User: An arginine on a helix of the target, a RimI-like acetylase from Micrococcales, hydrogen-bonds to the backbone of a nanobody's CDR3 loop. How do mutations affect this complex?

Target: MTTILRDPVPADADALAQLHVASWRETYSHLVPDGFFTADYLAGRQKMWNHILSHPRAERCIQVADLAGTIVGFASVGRESAVKETTVAAQAQVEAIYVVAAHHGTGIGQALLDATLGDSPAALWVAKDNPRAVAFYRRNGFEFDGTEDIDPATPQLIDARMVR

Starting nanobody: QVQLQESGGGLVQPGGSLRLSCAASGSTLSNNLVGWYRQVPGKERELVATIDEEDFTYFADSARGRFTISRGNAKNTVYLQMNNLKPEDTAVYYCWSLRVRSGGPPTWGQGTQVTVSS

Predicted complex (target, then binder):
């Protein structure tokens, strides 16, 4: 069985939302309040993915990892156009990379990053308390730049920016 | 947690205009997908319009060509400009917001009534 990277289609929205929620549950259950993962939380991610997939843009590259009809991961990278320059440190933003836990360490995350970002300079936000993700980004040349952010909804989860 | 407050609803004659405002407190909306939904009694909330963190917009068919959605100069306000209002637009209008990159839950406002009647 071979994992295929492909562009998403609108019909993928529910699966991507479920993967997003499942990845957060697997990774961050100990850092979020009790009762965090509700039906409304899932519905919110469904609304987000329906919006994104209804408005494909050249500046946003999304790839889906598909294993025999099951989505097991995705990555999303946004790029600034040449006319709209807002930062000197990075031309691209890694918006998300998620791989289901059963497929960690199989090279899918690396394949998704390569297919969306390639060798480009970029910035991203990662939870400081996610050592697997931090190690992955460090292997790919990213380092923390000292900037942090905390969403009040998840006060124990500290996002930190990495750049390369 | 983001809290959302809608304003700008009221009674208006057919063909009139209203501008609804959605103001966030506790955080900004700059990294958020923001939407306007409306609800007629006995029906489910229906999408009217959305604006994402890159200012791309989407409109339901019932709103296209008559409504616009925009962000205010401050990063914590979103507007729905409603023109050429019809009696069918009578509903409670809700602002909805979701932070795109974080895992936080969505937030709904409390709603503002729009009534289109002669």

Reply: That is the target's Arg45. Further along, its His51, His55, Arg57 and Arg60 meet CDR2. Numbering is sequential along each chain, not an antibody scheme. All structures and effects here come from computation, not from experiment.

User: What does L98R do in CDR3?

Reply: It is predicted to be strongly deleterious. The nanobody's Leu98 rests against the target's Gly44, Arg45 and Met48, and with arginine no reliable binding mode emerges. A positive charge probably suits neither the greasy methionine nor the neighbouring arginine.

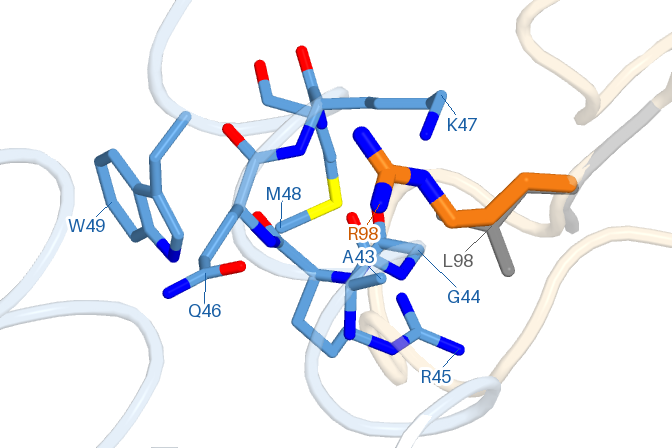
L98R overlaid on the earlier pose near Gly44, Arg45 and Met48, with the old side chain gray, the new one orange and target residues blue. Each close-up shows one of several predicted models, with close polar atoms joined by dashes; the discussion ignores those that don't recur across predictions.

User: And E54D in CDR2?

Reply: Computed binding goes up. Glu54 only leans on the target's Arg57, whereas the shorter aspartate forms a salt bridge with it. That apparently outweighs coming near the target's like-charged Glu95. E54D enters the working design, the baseline for comparison.

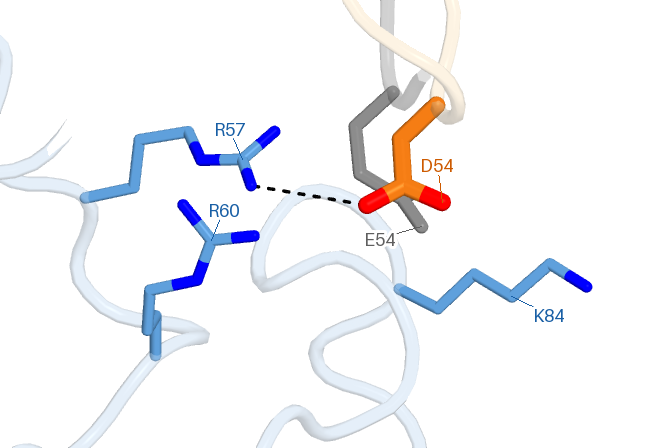
E54D with the target's Arg57, Arg60 and Lys84.

User: What about R101F with G103L?

Reply: The pair is predicted to strengthen binding. Arg101 only grazes the target, but phenylalanine nestles among its His20, Met48, Trp49, Ile52, Ser76, Glu95 and Ala96. Leu103 retains glycine's backbone hydrogen bond to the target's Tyr41 and adds contact with Trp24, Tyr28, Phe36 and Thr154.

Burying nonpolar surface likely offsets losses elsewhere, including a salt bridge to the target's Asp149. Both mutations join the working design, though their shares of the gain cannot be separated.

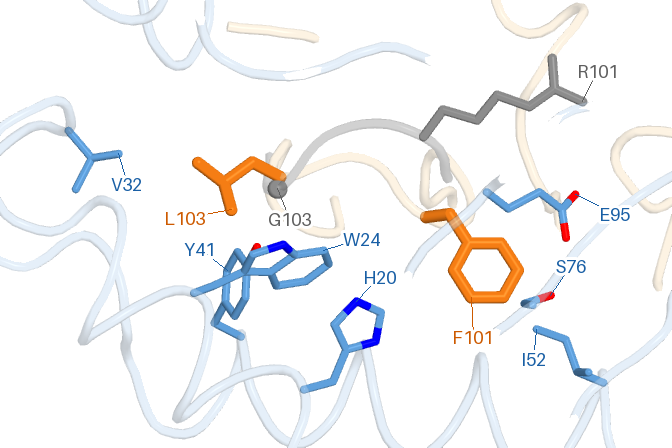
R101F and G103L among the target's His20, Trp24, Tyr41, Ile52 and Glu95.

User: How does R99V fare?

Reply: It is predicted to weaken binding. Valine preserves the backbone hydrogen bond to the target's Arg45 but cannot replace Arg99's salt bridge to Asp151, the likely cost. Arginine stays.

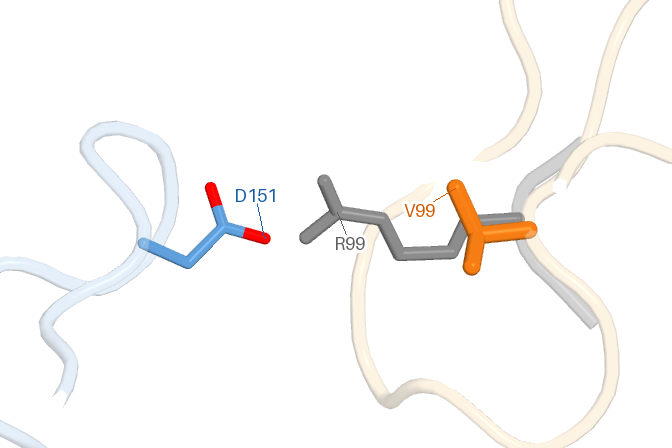
R99V beside the target's Asp151.

User: F101Y adds just a hydroxyl. What happens?

Reply: Computed binding drops sharply. The ring keeps most of its target neighbours but loses His20 and Met48, and the nanobody's Leu103 leaves the target's Tyr28. The pocket seems to accommodate the hydroxyl poorly, so phenylalanine remains.

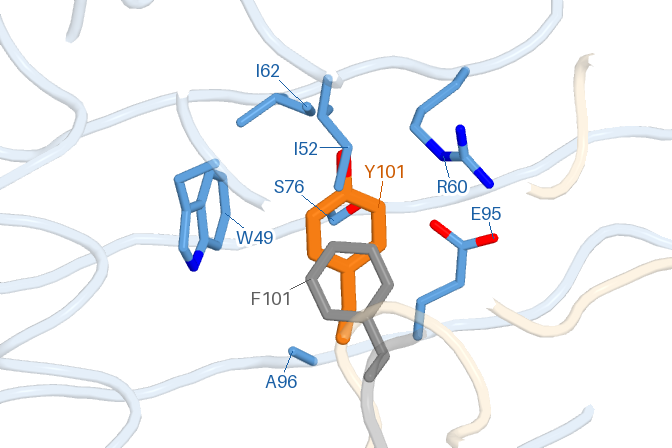
F101Y among the target's Trp49, Ile52, Ser76, Glu95 and Ala96.

User: And D52N?

Reply: It is predicted to destabilize the complex greatly. In the working design, Asp52 touches and hydrogen-bonds to the target's His51 and pairs with Arg57. Neutral asparagine hardly reaches His51, and the nanobody shifts, suggesting that the charge helps anchor CDR2. The variant is dropped.

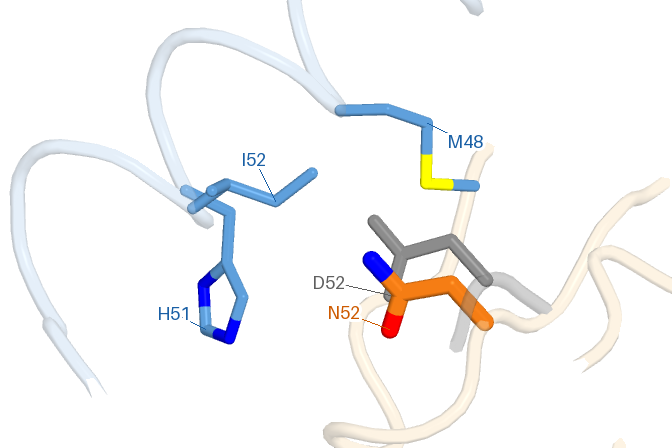
D52N near the target's Met48, His51 and Ile52, with the old binder overlaid on the new pose.

User: What comes of Y58R?

Reply: A large fall in computed binding. The nanobody's Tyr58 lies against the target's His51 and His55. Arginine keeps His51 and gains a hydrogen bond to Ser54, but gives up His55, while the nanobody's Pro106 loses the target's Gly44. The new bond seems a poor trade for the ring, and tyrosine stays.

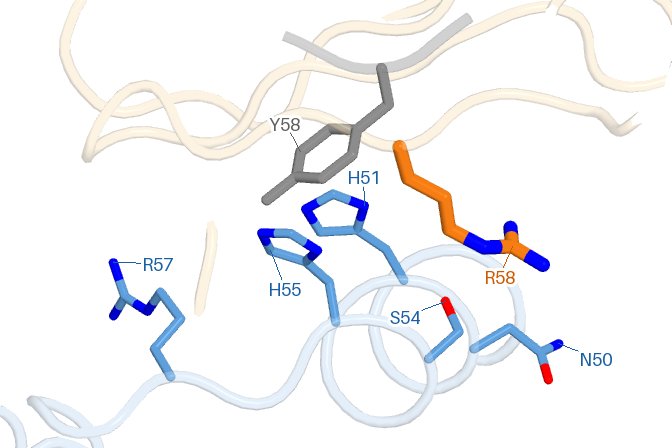
Y58R by the target's His51, Ser54 and His55.

User: And Y58H?

Reply: This is predicted to be deleterious too, though less so. The smaller ring touches the target's His55 but misses His51, and the Pro106 contact again goes. Tyrosine, which is retained, may be favored because it spans both histidines.

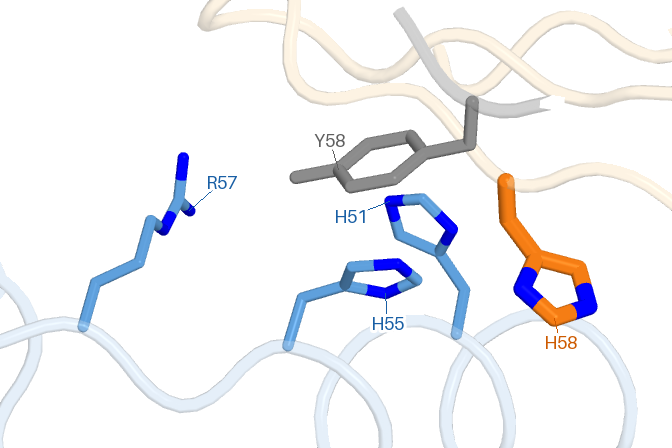
Y58H with the target's His51, His55 and Arg57.

User: Suppose D52E comes with E53D?

Reply: Computed binding goes down. Glu52 maintains aspartate's contacts and also reaches the target's Arg60, but the shortened Asp53 loses its own salt bridge to Arg60, and the nanobody's Asp54 sits less closely against Arg57. Placement of the acids appears to matter even at equal charge. Neither mutation is kept.

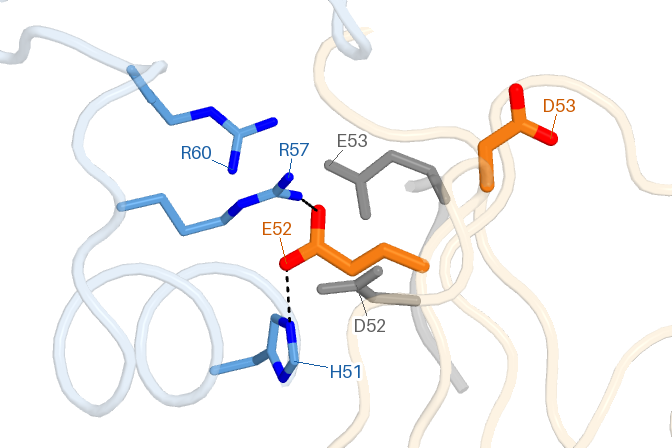
D52E and E53D facing the target's His51, Arg57 and Arg60.

User: What does L33G do in CDR1?

Reply: It is predicted to weaken binding severely. Leu33 sits against the target's His51, and with glycine the nanobody has no dependable placement. Removing the side chain may leave a gap or loosen the backbone. Leucine stays.

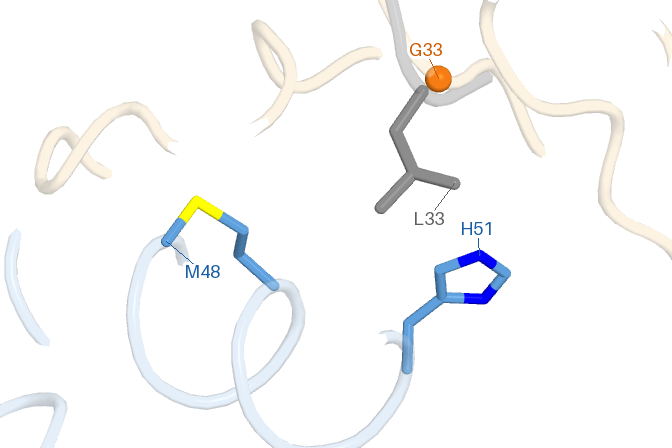
L33G overlaid on the earlier pose beside the target's Met48 and His51.

User: How about F101Q?

Reply: The predicted effect is strongly deleterious, with no credible complex emerging. A flexible, polar amide is presumably a poor substitute for the ring that lies between the target's Met48, Trp49 and Ile52. It is discarded.

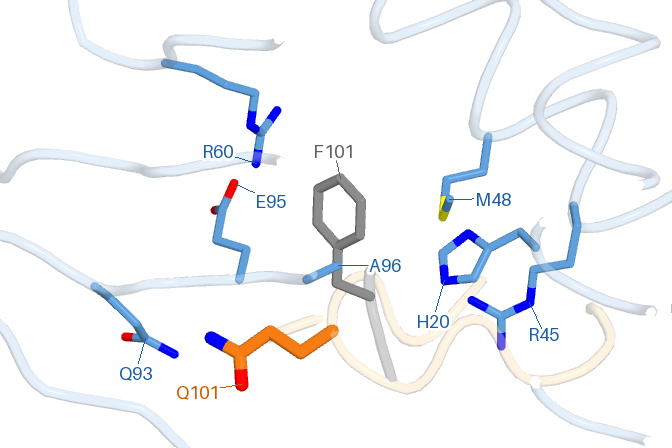
F101Q overlaid on the earlier pose near the target's His20, Met48 and Glu95.

User: And D52H?

Reply: Computed binding falls steeply. Histidine abandons the target's His51 and Arg57 for Met48. The nanobody repositions, gaining some contacts but pulling its Leu33 off the target's His51 and its Tyr37 off Lys47. As with asparagine, the missing acid is a plausible cause, and aspartate remains.

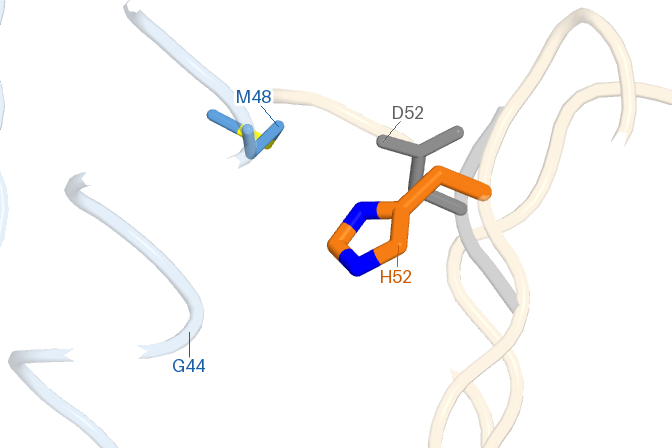
D52H near the target's Gly44 and Met48, with the old binder overlaid on the new pose.

User: What is the effect of S102K?

Reply: It is predicted to destabilize the complex. Serine and lysine both make the backbone hydrogen bond to the target's Arg45, so the contacts leave the loss unexplained. Serine is kept.

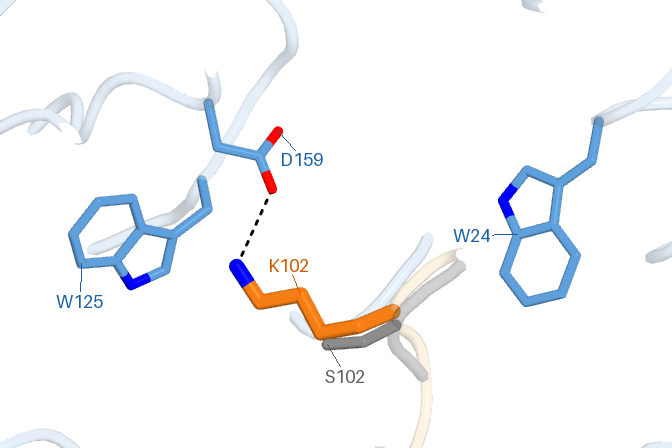
S102K with the target's Trp24, Trp125 and Asp159.

User: What about F56Y with Y58T?

Reply: Together they are predicted to weaken binding. The nanobody's ring at 56 moves from the target's Arg57 to His55, while Thr58 touches His55 but not His51. That fits the apparent preference for tyrosine at 58, although either mutation could be responsible. Both are left behind.

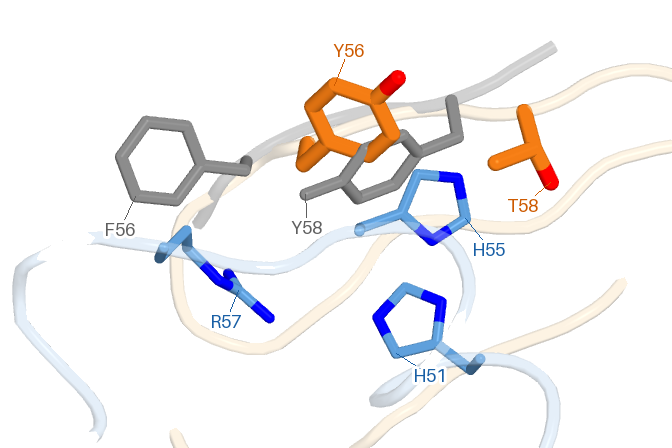
F56Y and Y58T by the target's His51, His55 and Arg57.

User: And F101I?

Reply: Computed binding goes far down, and no trustworthy pose is found. Isoleucine is nonpolar but branched and shorter, so the target's pocket around Trp49 and Ile52 seems to need phenylalanine's flat shape as well as its greasiness. Phe101 stays.

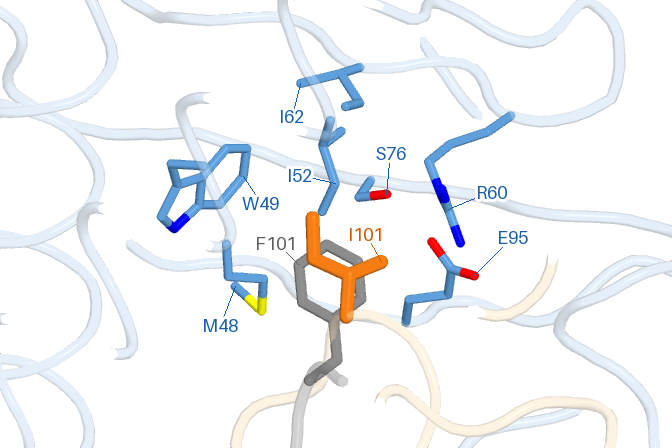
F101I overlaid on the earlier pose among the target's Met48, Trp49 and Ile52.

User: What does N31R do in CDR1?

Reply: It is predicted to be beneficial. Neither asparagine nor arginine touches the target consistently, so the contacts offer no explanation. N31R joins the working design.

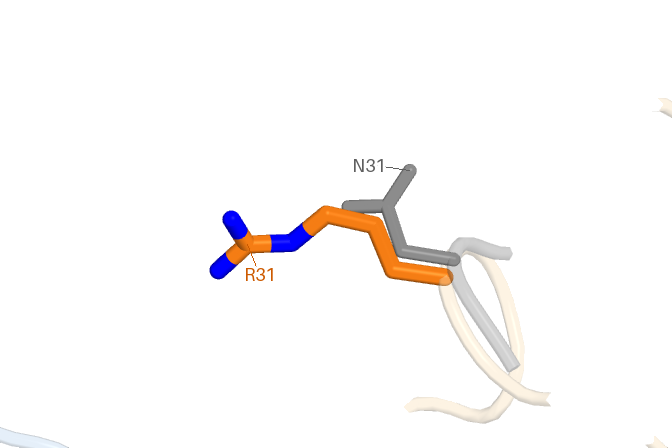
N31R, with no target residue close enough to be drawn.

User: How does E53G with L103Y fare?

Reply: This variant is predicted to destabilize the complex substantially. Gly53 forfeits the salt bridge to the target's Arg60. Tyr103 stays by the target's Trp24 and Tyr28 and hydrogen-bonds to Asp159, but leaves Phe36, Phe37 and Thr154. The nanobody's Arg99 also loses its backbone bond to Arg45. The blame cannot be divided, and neither mutation is adopted.

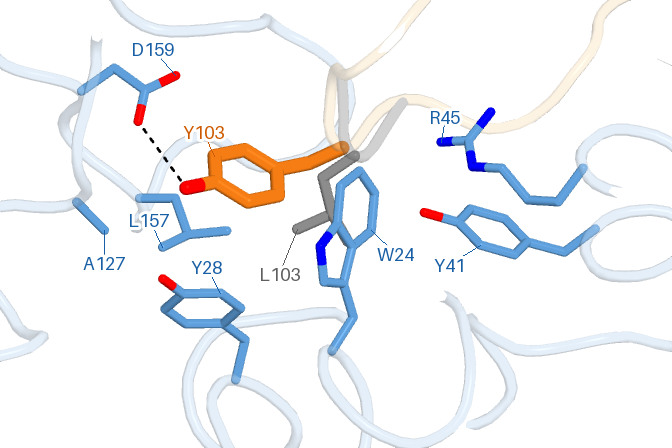
L103Y among the target's Trp24, Tyr28, Leu157 and Asp159.

User: And F56E with L98W?

Reply: Computed binding goes down heavily. Glu56 trades the ring's contact with the target's Arg57 for a place near the like-charged Glu59. Trp98 still meets the target's Arg45 and Met48, but the nanobody shifts and loses contacts with His51, Lys47 and Arg60. Repulsion, bulk or both may be responsible, and the working design is unchanged.

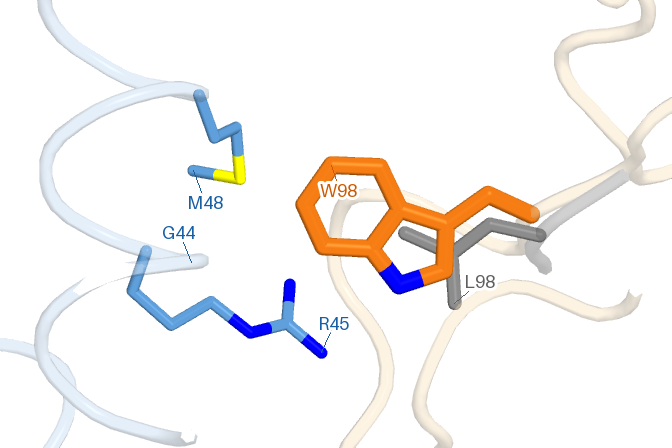
L98W against the target's Gly44, Arg45 and Met48, with the old binder overlaid on the new pose.

User: Which design comes out best overall?

Reply: The one carrying N31R, E54D, R101F and G103L. Its interface is confidently modelled, and its predicted binding is far stronger than the starting nanobody's.

Final nanobody: QVQLQESGGGLVQPGGSLRLSCAASGSTLSRNLVGWYRQVPGKERELVATIDEDDFTYFADSARGRFTISRGNAKNTVYLQMNNLKPEDTAVYYCWSLRVFSLGPPTWGQGTQVTVSS

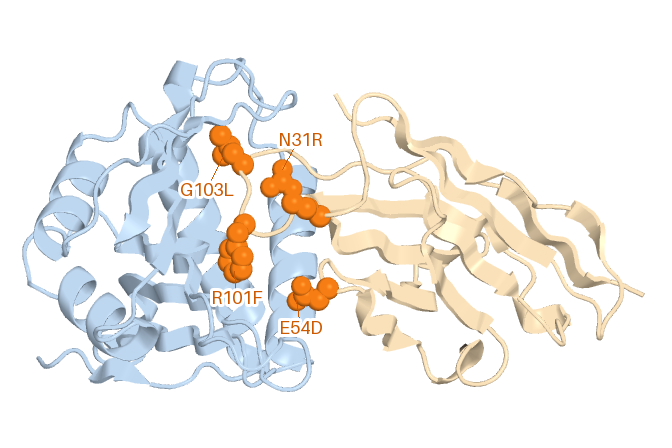
The whole final complex, with the target pale blue, the nanobody pale orange and side chains that differ from the start as orange spheres.

User: What does this target want from a binder?

Reply: The predictions favor nonpolar CDR3 side chains, with Phe101 in the pocket by the target's Met48, Trp49 and Ile52, Leu103 in the aromatic patch around Trp24 and Phe36, and Leu98 against Met48. The loop's backbone hydrogen-bonds to the target's Arg45 and Tyr41, while its Arg99 pairs with Asp151.

In CDR2 they favor Asp52, Glu53 and Asp54 facing the target's Arg57, Arg60 and Lys84, supported by rings at Phe56 and Tyr58. The nanobody's Leu33 and Tyr58 cover the target's His51. Arg31 and Ser102 are also preferred, for unclear reasons.

The predictions argue against removing the acid at nanobody position 52, placing a positive charge at 98, stripping the side chain from 33, replacing Tyr58, or exchanging Phe101 even for something as similar as tyrosine.